Student: The target is a glutaredoxin from Enterobacterales: MQIFDKIKKQINNNHVILYMKGNPKNPQCGFSDRTVKIILFYKIKFTYIDVLKNPDIRKYLPKYANWPTFPQLWVNKELIGGYDILYTLHNNGQLKNILNFKNII

The starting binder is an antibody Fv: VH: QVQLVQSGAEVKKPGASVKVSCKASGYNIIQHFLHWVRQAPGQGLEWMGWITYADGDTNYAQKFQGRVTMTRDTSISTAYMELSRLRSDDTAVYYCARARSGLGGVNSGALDYWGQGTLVTVSS VL: DIQMTQSPSSLSASVGDRVTITCRASQSVRNALNWYQQKPGKAPKLLIYAASRLQSGVPSRFSGSGSGTDFTLTISSLQPEDFATYYCQQGLDITVTFGQGTKVEIK

Predicted starting complex, target first:
């Protein structure tokens, strides 16, 4: 599978998907740690991909997204952003609506 | 306001190197790819490569592989393009340009803001 | 690399004319096709991104269409300030390629 088709399938098949360094229980960078803690606050179902264990995704997702950094949060096939954007949306109360609370577990 | 301000014109002899700078302001530089594009007199646009500020990752056009080096200093919001072993056909205007982010799922790789250009003249 | 071929290479037109420029990619770029205007001595200016989306501040007489391999830039009623060279550019691949340009001249 070509890597762009793989990435597109992941984003299309997962309503909320977080690309991060590490995993939610063991984040491997400070921005991934802070981002995943914000998402966990909402107690929703989400998919994560550890880009340290997926070097093809780490290499190509930045160009696919035209977004050169991790973490990356994707919701409903759209890039929402990384930590700085999620922090702002969390603090101004907009993130709840973006995450579409019908997906809360 | 997004701005990209480039270093001034240069005159070089064949075999020398040139290093062009591009200072960015007015946006979050780590969220965007920065591209270098050149244009020889009377010719079209020629893509040279891109760099990221975040980790300095690069991708060069095959034509320039081995002669171009792109670097950045994030602390002063400045990117650099160095072209070595200059030839007369490297005479061109060199542009830096910012790629739009893919924020919101619309990703076309468009270059939405450009520097003013830097003329590099290579003459024997 | 994905090759981008523009047609025509140049054209002459009068103020008020409808102008159409085409761009063909050697393989599908989906909608990752962008259009630029460049006037002599100036940097290129983004007009259209993602095949059909108008960049902020660009007049509505500019429009783009197409997907896959065949794309069109249209100027519905040419104005004096529109005499320039126009470039298409693909941004799908990790590399970037430009069309060779189309010069629009006053008749």
């Amino acid at each position: 599978m070509q890597i762009f088709d793989k990435i597109k399938k992941q984003i299309n098949n997962n309503h909320v998907i977080l690309y991060m360094k590490g995993n939610p229980k063991n984040p491997q960078c400070g921005f991934s740690d802070r981002t995943v803690k914000i998402i966990l606050f909402y107690k929703i179902k989400f998919t994560y991909i550890d880009v340290l264990k997926n070097p093809d995704i780490r290499k190509y997702l930045p160009k696919y997204a035209n977004w050169p950094t991790f973490p990356q949060l994707w919701v409903n096939k759209e890039l929402i952003g990384g930590y700085d954007i999620l922090y702002t949306l969390h603090n101004n109360g907009q993130l709840k609506n973006i995450l579409n609370f019908k997906n809360i577990i | 306001q997004v701005q990209l301000v480039q270093s001034g014109a240069e005159v070089k002899k064949p075999g020398a190197s040139v290093k062009v700078s591009c200072k960015a302001s007015g946006y979050n530089i780590i969220q965007h790819f920065l591209h270098w594009v050149r244009q020889a007199p009377g010719q079209g646009l020629e893509w040279m490569g891109w760099i990221t500020y975040a980790d300095g990752d690069t991708n060069y056009a095959q034509k320039f592989q081995g002669r171009v080096t792109m670097t950045r200093d994030t602390s002063i919001s400045t990117a650099y393009m160095e072209l070595s072993r200059l030839r007369s056909d490297d005479t061109a205007v060199y542009y830096c340009a910012r790629a739009r982010s893919g924020l919101g799922g619309v990703n076309s790789g468009a270059l939405d803001y450009w520097g003013q250009g830097t003329l590099v003249t290579v003459s024997s | 690399d994905i090759q981008m071929t523009q047609s025509p290479s140049s054209l002459s037109a009068s103020v008020g004319d409808r102008v159409t420029i085409t761009c063909r990619a050697s393989q599908s770029v989906r909608n990752a096709l962008n259009w630029y205007q460049q006037k002599p001595g100036k940097a290129p200016k983004l007009l259209i991104y993602a095949a059909s989306r108008l960049q902020s501040g660009v007049p509505s007489r500019f429009s783009g269409s197409g997907s896959g391999t065949d794309f069109t830039l249209t100027i519905s009623s040419l104005q004096p300030e529109d005499f320039a060279t126009y470039y298409c550019q693909q941004g799908l691949d990790i590399t970037v390629t430009f069309g060779q340009g189309t010069k629009v001249e006053i008749k």

Where do they meet?

Tutor: Mainly along target residues Pro62 to Pro68, where a helix runs into a loop, and at nearby Leu79 and Ile85. The heavy chain covers most of this patch, while light-chain CDR-L3 meets target Tyr60 and Lys63. Numbering is sequential along each chain, not by an antibody scheme. All structures and outcomes here are computed, not measured by experiment.

Student: The first round is heavy-chain p.Gln31His + p.Asn107Gln. Gln31 rests on target Trp67, and Asn107 hydrogen-bonds to target Asn66 and the backbone of Lys63 and Tyr64. Does this variant bind more tightly than the start?

Tutor: Yes, it is predicted to bind more tightly, and becomes the current lead. His31 keeps target Trp67, adds Ile85 and hydrogen-bonds to Asp84. Gln107 trades the hydrogen bonds for packing against target Tyr64 and Ala65. The histidine's added contacts may help, but neither substitution is tested alone.

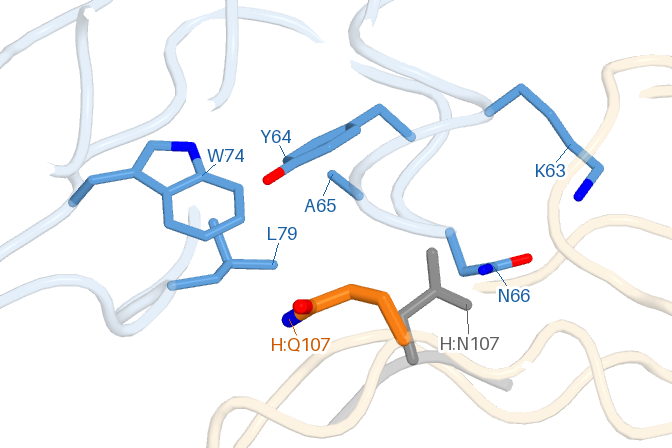
Heavy-chain p.Asn107Gln beside target Lys63 to Asn66, with the old side chain gray, the new one orange and target residues blue. In every panel, a dashed line is a polar contact in that particular model; the description keeps to bonds found in a majority of the models.

Student: In CDR-H1, Asn28 grazes target Asp84, and His31 has the contacts just described. Is heavy-chain p.Asn28Tyr + p.His31Val likely to make the binder stickier?

Tutor: No, likely far less sticky. No reliable pose emerges, so contacts cannot explain it. Valine could not supply histidine's side-chain hydrogen bond, but the tyrosine may also be responsible.

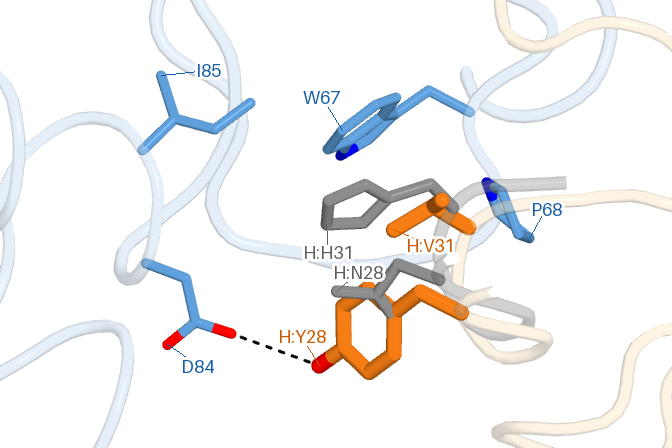
Heavy-chain p.Asn28Tyr + p.His31Val with target Trp67, Asp84 and Ile85.

Student: Gly109 in CDR-H3 only brushes target Asn66. Were the binder to carry heavy-chain p.Gly109Asp, how would it fare?

Tutor: Likely worse than the current lead. Asp109 forms a salt bridge with target Lys63, but that lysine loses its hydrogen bond to the light-chain Gly91 backbone. The new charge may draw it out of a better arrangement.

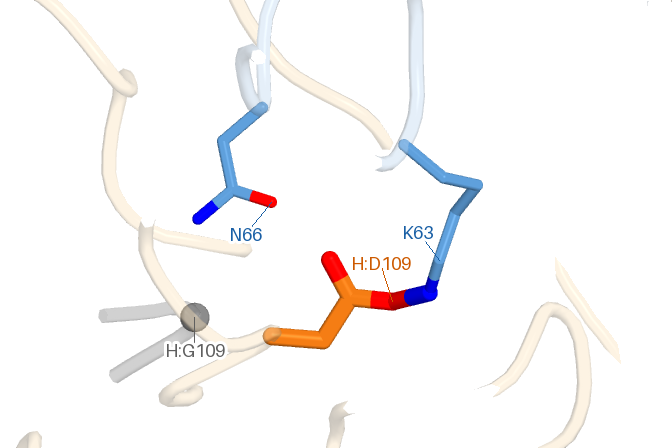
Heavy-chain p.Gly109Asp with target Lys63 and Asn66.

Student: Ile94 in CDR-L3 lies against target Tyr60 and Lys63. Can light-chain p.Ile94Pro out-bind the current lead?

Tutor: No, it is predicted to fall short. Pro94 keeps both contacts and adds target Met1, yet the bond from light-chain Gly91 to target Lys63 goes again. Proline's constrained backbone may distort the loop.

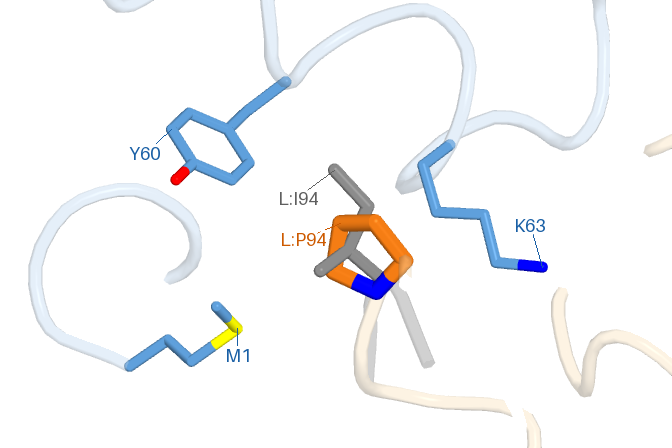
Light-chain p.Ile94Pro with target Met1, Tyr60 and Lys63.

Student: Val96, in the same loop, has no consistent target contact. Does light-chain p.Val96Asp strengthen or weaken the complex?

Tutor: It greatly strengthens the modelled complex and is carried forward. Asp96 forms a salt bridge with target Lys63, and the backbones of heavy-chain Ser108 and Gly109 gain hydrogen bonds to target Asn66. Unlike heavy-chain Asp109, this acid leaves the light-chain Gly91 bond intact, so it probably meets the lysine where it already sits comfortably.

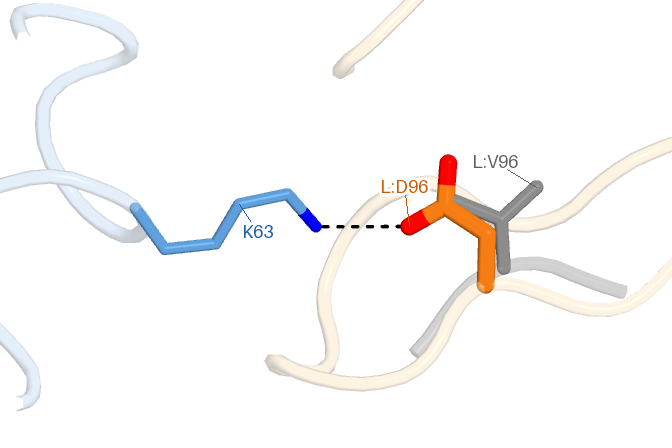
Light-chain p.Val96Asp with target Lys63.

Student: Light-chain p.Asp93Met + p.Asp96Tyr changes two partners of target Lys63, one bonding through its backbone and one through its charge. Does this variant bind more tightly?

Tutor: No, far less tightly, by prediction. Met93 lies against target Met1 and Phe4, while Tyr96 only skims Asn66. The salt bridge and the backbone bonds from light-chain positions 91 and 93 vanish, suggesting that hydrophobic contact cannot replace the lysine's polar partners.

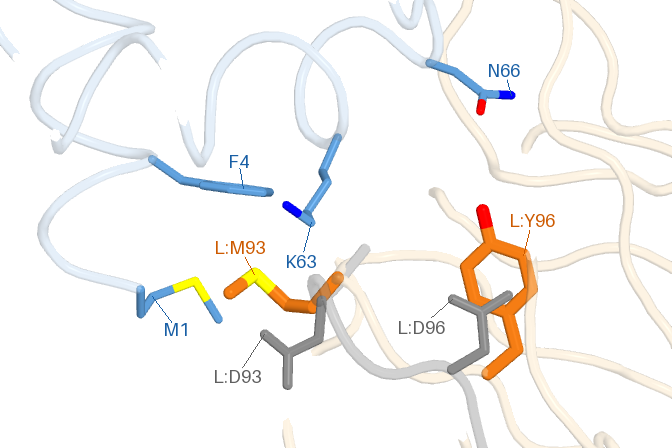
Light-chain p.Asp93Met + p.Asp96Tyr with target Met1, Phe4, Lys63 and Asn66.

Student: Gln107 in CDR-H3 now sits against target Ala65 and Asn66. Is heavy-chain p.Gln107Arg likely to make the binder stickier?

Tutor: No, likely unchanged, so the current lead stays. Arg107 hydrogen-bonds to the target Tyr64 backbone and contacts Tyr64, Ala65 and Trp74. The cost of immobilizing a long, charged side chain may offset those gains.

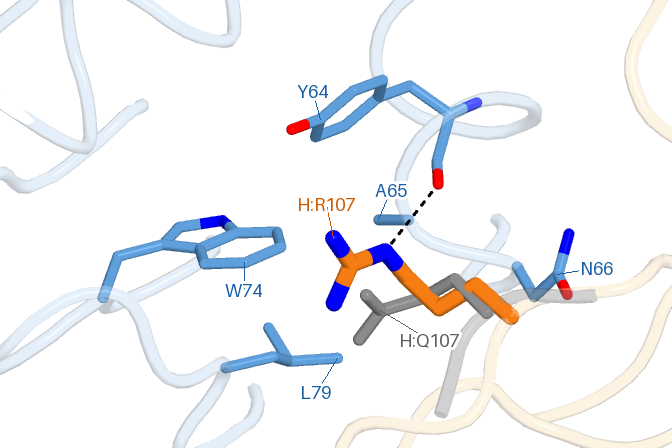
Heavy-chain p.Gln107Arg with target Tyr64, Ala65, Asn66 and Trp74.

Student: Also in CDR-H3, Arg100 hardly reaches target Asn66, while the Gly109 backbone bonds to it. How would heavy-chain p.Arg100Ser + p.Gly109Glu fare?

Tutor: Likely far worse than the current lead. Ser100 remains marginal. Glu109 pairs with target Lys63, but heavy-chain Phe33, Ser101 and Gln107 each lose a packing contact. An acid at 109 again seems disruptive, though removing the arginine may contribute.

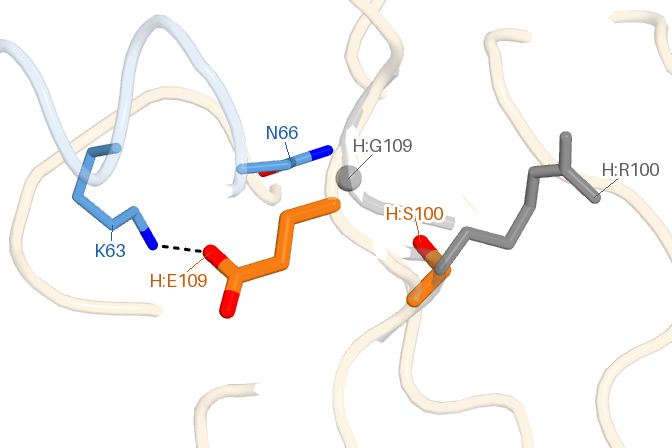
Heavy-chain p.Arg100Ser + p.Gly109Glu with target Lys63 and Asn66.

Student: Next comes heavy-chain p.Phe33Glu + light-chain p.Asp93Ile. Phe33 covers target Pro62, Lys63, Asn66 and Pro68, and the Asp93 backbone bonds to target Lys63. Can this variant out-bind the current lead?

Tutor: No, it is expected to fall far short, with no trustworthy pose to inspect. Putting a charge where an aromatic ring covers two prolines is plausibly costly, but the two effects cannot be separated.

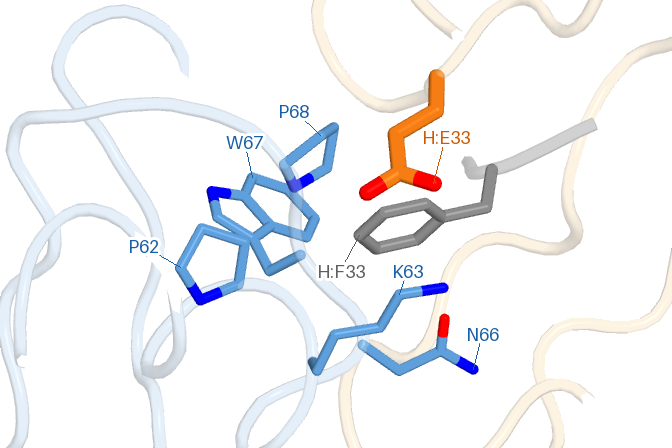
Heavy-chain p.Phe33Glu with target Pro62, Lys63, Asn66 and Pro68.

Student: Gly102 in CDR-H3 hydrogen-bonds to target Asn66, backbone to backbone. Does heavy-chain p.Gly102Phe strengthen or weaken the complex?

Tutor: It sharply weakens the predicted complex. Phe102 keeps the bond and contacts target Trp67, Leu79 and Gly81. However, heavy-chain His31, Phe33 and Leu103 lose their packing against target Ile85, Asn66 and Leu79, respectively. The ring apparently makes room by displacing established contacts.

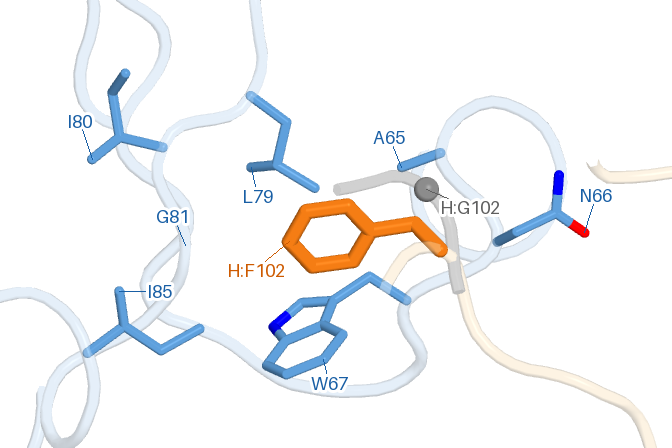
Heavy-chain p.Gly102Phe with target Asn66, Trp67, Leu79 and Gly81.

Student: Heavy-chain p.Gly102Ala + light-chain p.Gly91Phe replaces glycines whose backbones bond to target Asn66 and Lys63, respectively. Does this variant bind more tightly?

Tutor: No, it is computed to bind far less tightly. Its placement is too uncertain to give contacts. Either position may need glycine's small size or backbone freedom.

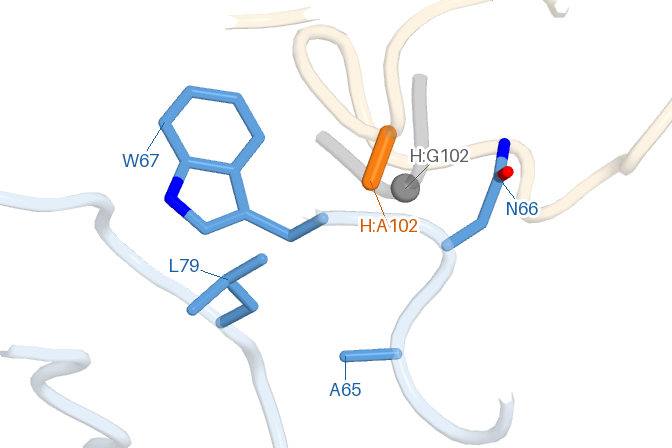
Heavy-chain p.Gly102Ala with target Ala65, Asn66, Trp67 and Leu79.

Student: Asp55 in CDR-H2 has no lasting target contact, and Gln107 still meets target Ala65 and Asn66. Is heavy-chain p.Asp55Glu + p.Gln107Arg likely to make the binder stickier?

Tutor: Yes, likely stickier, and both join the current lead. Glu55 forms salt bridges with target Lys21 and Arg58, and heavy-chain Asp57 also pairs with that arginine. Arg107 repeats its earlier contacts. Since it only tied on its own, the gain probably comes from glutamate's extra reach, though the two might cooperate.

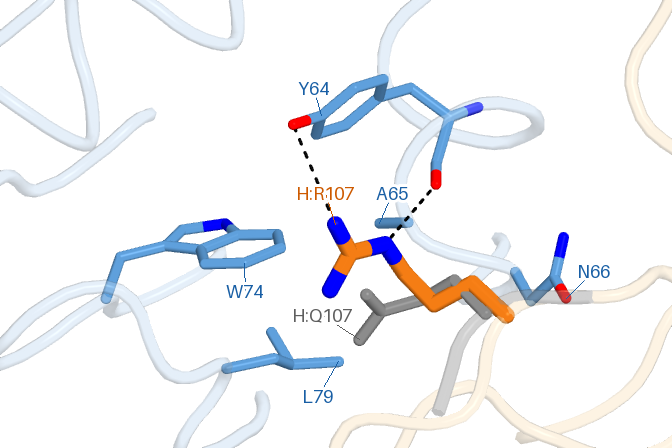
Heavy-chain p.Gln107Arg with target Tyr64, Ala65, Asn66 and Trp74.

Student: His32 in CDR-H1 just grazes target Pro68, and Gly102 has its backbone bond to target Asn66. How would heavy-chain p.His32Val + p.Gly102Val fare?

Tutor: Likely far worse than the current lead. Val32 stays peripheral, Val102 has no stable target contact, and heavy-chain His31 loses target Ile85. This fits a need for glycine at 102, although Val32 may share the blame.

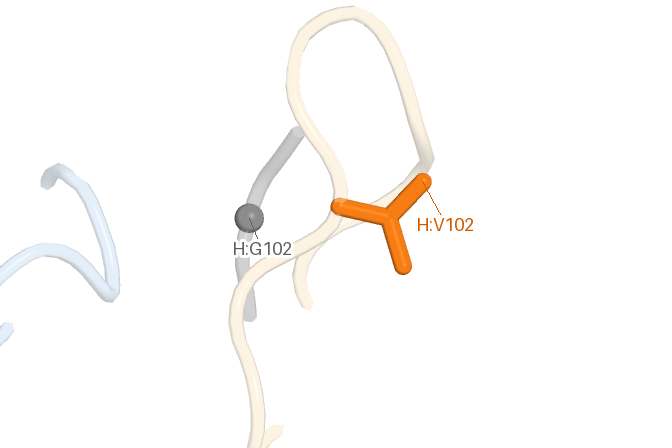
Heavy-chain p.Gly102Val, with the old binder laid onto the new pose and no target residue near enough to draw.

Student: Consider heavy-chain p.Ser101Asn + light-chain p.Ile94Leu. Ser101 touches target Trp67, and Ile94 now touches target Lys59 and Tyr60. Can this variant out-bind the current lead?

Tutor: No, it ties in the predictions and is not kept. Both new residues preserve those contacts, and Leu94 adds target Lys63. These positions seem to tolerate similar chemistry.

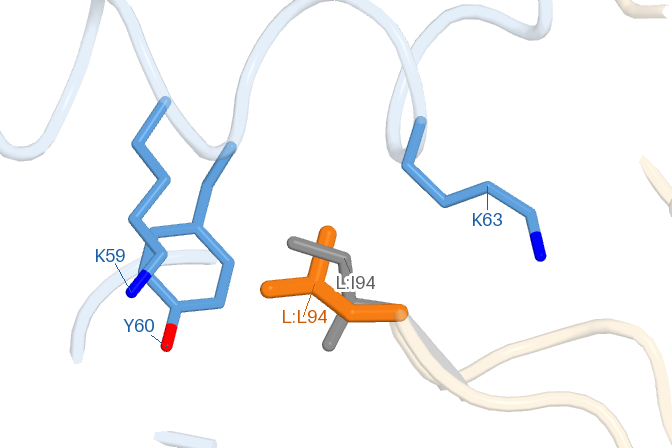
Light-chain p.Ile94Leu with target Lys59, Tyr60 and Lys63.

Student: Does heavy-chain p.His31Gly + light-chain p.Leu92Val strengthen or weaken the complex? His31 engages target Trp67, Asp84 and Ile85, whereas Leu92 only skims target Phe4 and Lys63.

Tutor: It is expected to weaken it. Gly31 makes only glancing contacts, Val92 brushes target Met1 and Phe4, and heavy-chain Ser101 loses target Trp67. Losing histidine's packing and hydrogen bond is a plausible cause, though this round does not isolate it.

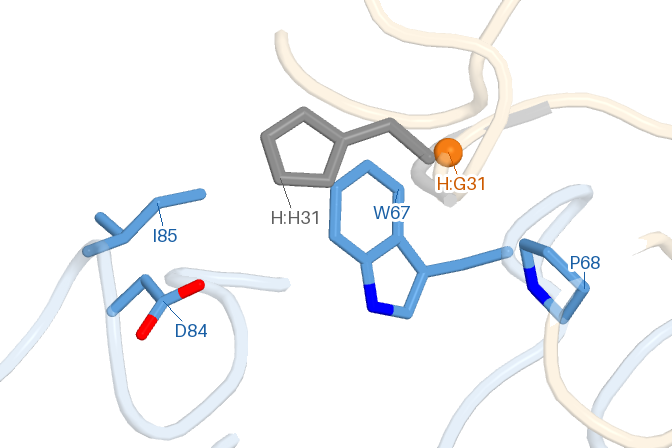
Heavy-chain p.His31Gly with target Trp67, Pro68, Asp84 and Ile85.

Student: Arg30 in CDR-L1 sits near target Lys8, another positive charge. Does the light-chain p.Arg30Glu variant bind more tightly?

Tutor: No, less tightly in the model. Glu30 does form a salt bridge with target Lys8, but heavy-chain Arg107 loses target Ala65 and Trp74, and heavy-chain Ser108 loses its bond to target Asn66. A new attraction at the edge may shift the binder at the center's expense.

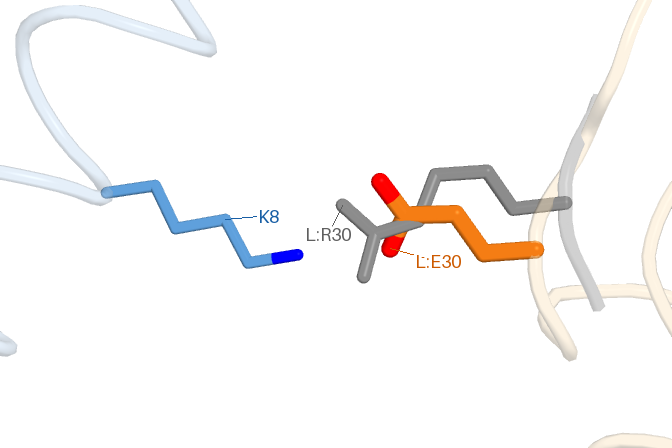
Light-chain p.Arg30Glu with target Lys8.

Student: Arg107 bonds to the target Tyr64 backbone and lies along Tyr64, Ala65 and Trp74. Is heavy-chain p.Arg107Pro likely to make the binder stickier?

Tutor: No, likely less sticky. Pro107 meets only target Ala65 and Asn66, and heavy-chain Asp57 loses its salt bridge. Glutamine makes those same two contacts yet ties with arginine in an earlier round, so proline's rigidity may matter more than its short reach.

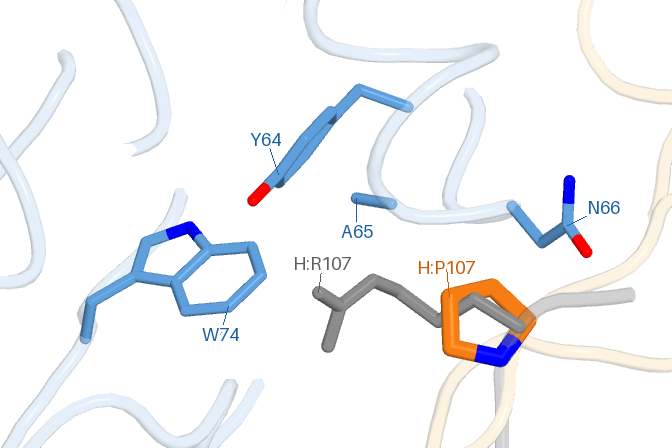
Heavy-chain p.Arg107Pro with target Tyr64, Ala65, Asn66 and Trp74.

Student: Were the binder to carry heavy-chain p.Ser108Pro + light-chain p.Gly91Asp, how would it fare? The existing backbones bond to target Asn66 and Lys63, respectively.

Tutor: Likely worse than the current lead. Each new residue scarcely contacts its former partner, and heavy-chain Leu103 and Arg107 lose some packing. Either substitution could bend a loop out of hydrogen-bonding position.

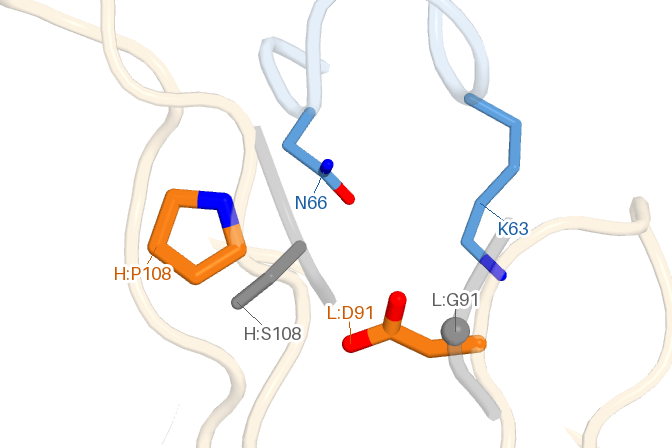
Heavy-chain p.Ser108Pro + light-chain p.Gly91Asp with target Lys63 and Asn66.

Student: Which variant ranks highest overall?

Tutor: The one carrying heavy-chain p.Gln31His + p.Asp55Glu + p.Asn107Arg and light-chain p.Val96Asp. It has a confidently modelled interface and is predicted to bind far better than the start: VH: QVQLVQSGAEVKKPGASVKVSCKASGYNIIHHFLHWVRQAPGQGLEWMGWITYAEGDTNYAQKFQGRVTMTRDTSISTAYMELSRLRSDDTAVYYCARARSGLGGVRSGALDYWGQGTLVTVSS VL: DIQMTQSPSSLSASVGDRVTITCRASQSVRNALNWYQQKPGKAPKLLIYAASRLQSGVPSRFSGSGSGTDFTLTISSLQPEDFATYYCQQGLDITDTFGQGTKVEIK

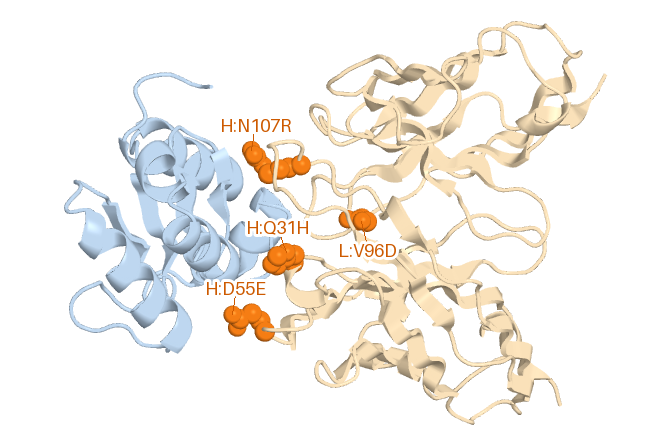
The whole final complex, with the target pale blue, the binder pale orange and side chains that differ from the start as orange spheres.

Student: So what does this target want from a binder?

Tutor: The predictions favor precisely placed acids: light-chain Asp96 for target Lys63, and heavy-chain Glu55 for target Lys21 and Arg58, supported by heavy-chain Asp57. They favor rings and hydrophobic side chains over target Pro62, Trp67, Pro68, Leu79 and Ile85, supplied by heavy-chain His31, Phe33 and Leu103. They also favor preserving backbone hydrogen bonds, from heavy-chain Gly102, Ser108 and Gly109 to target Asn66, and from light-chain Gly91 and Asp93 to target Lys63. Heavy-chain position 107 accepts glutamine or arginine.

They argue against bulk at heavy-chain 102, acids at heavy-chain 109 or light-chain 30, and proline at heavy-chain 107 or light-chain 94. An added salt bridge is expected to help when the loops around target Lys63 and Asn66 can keep their fit.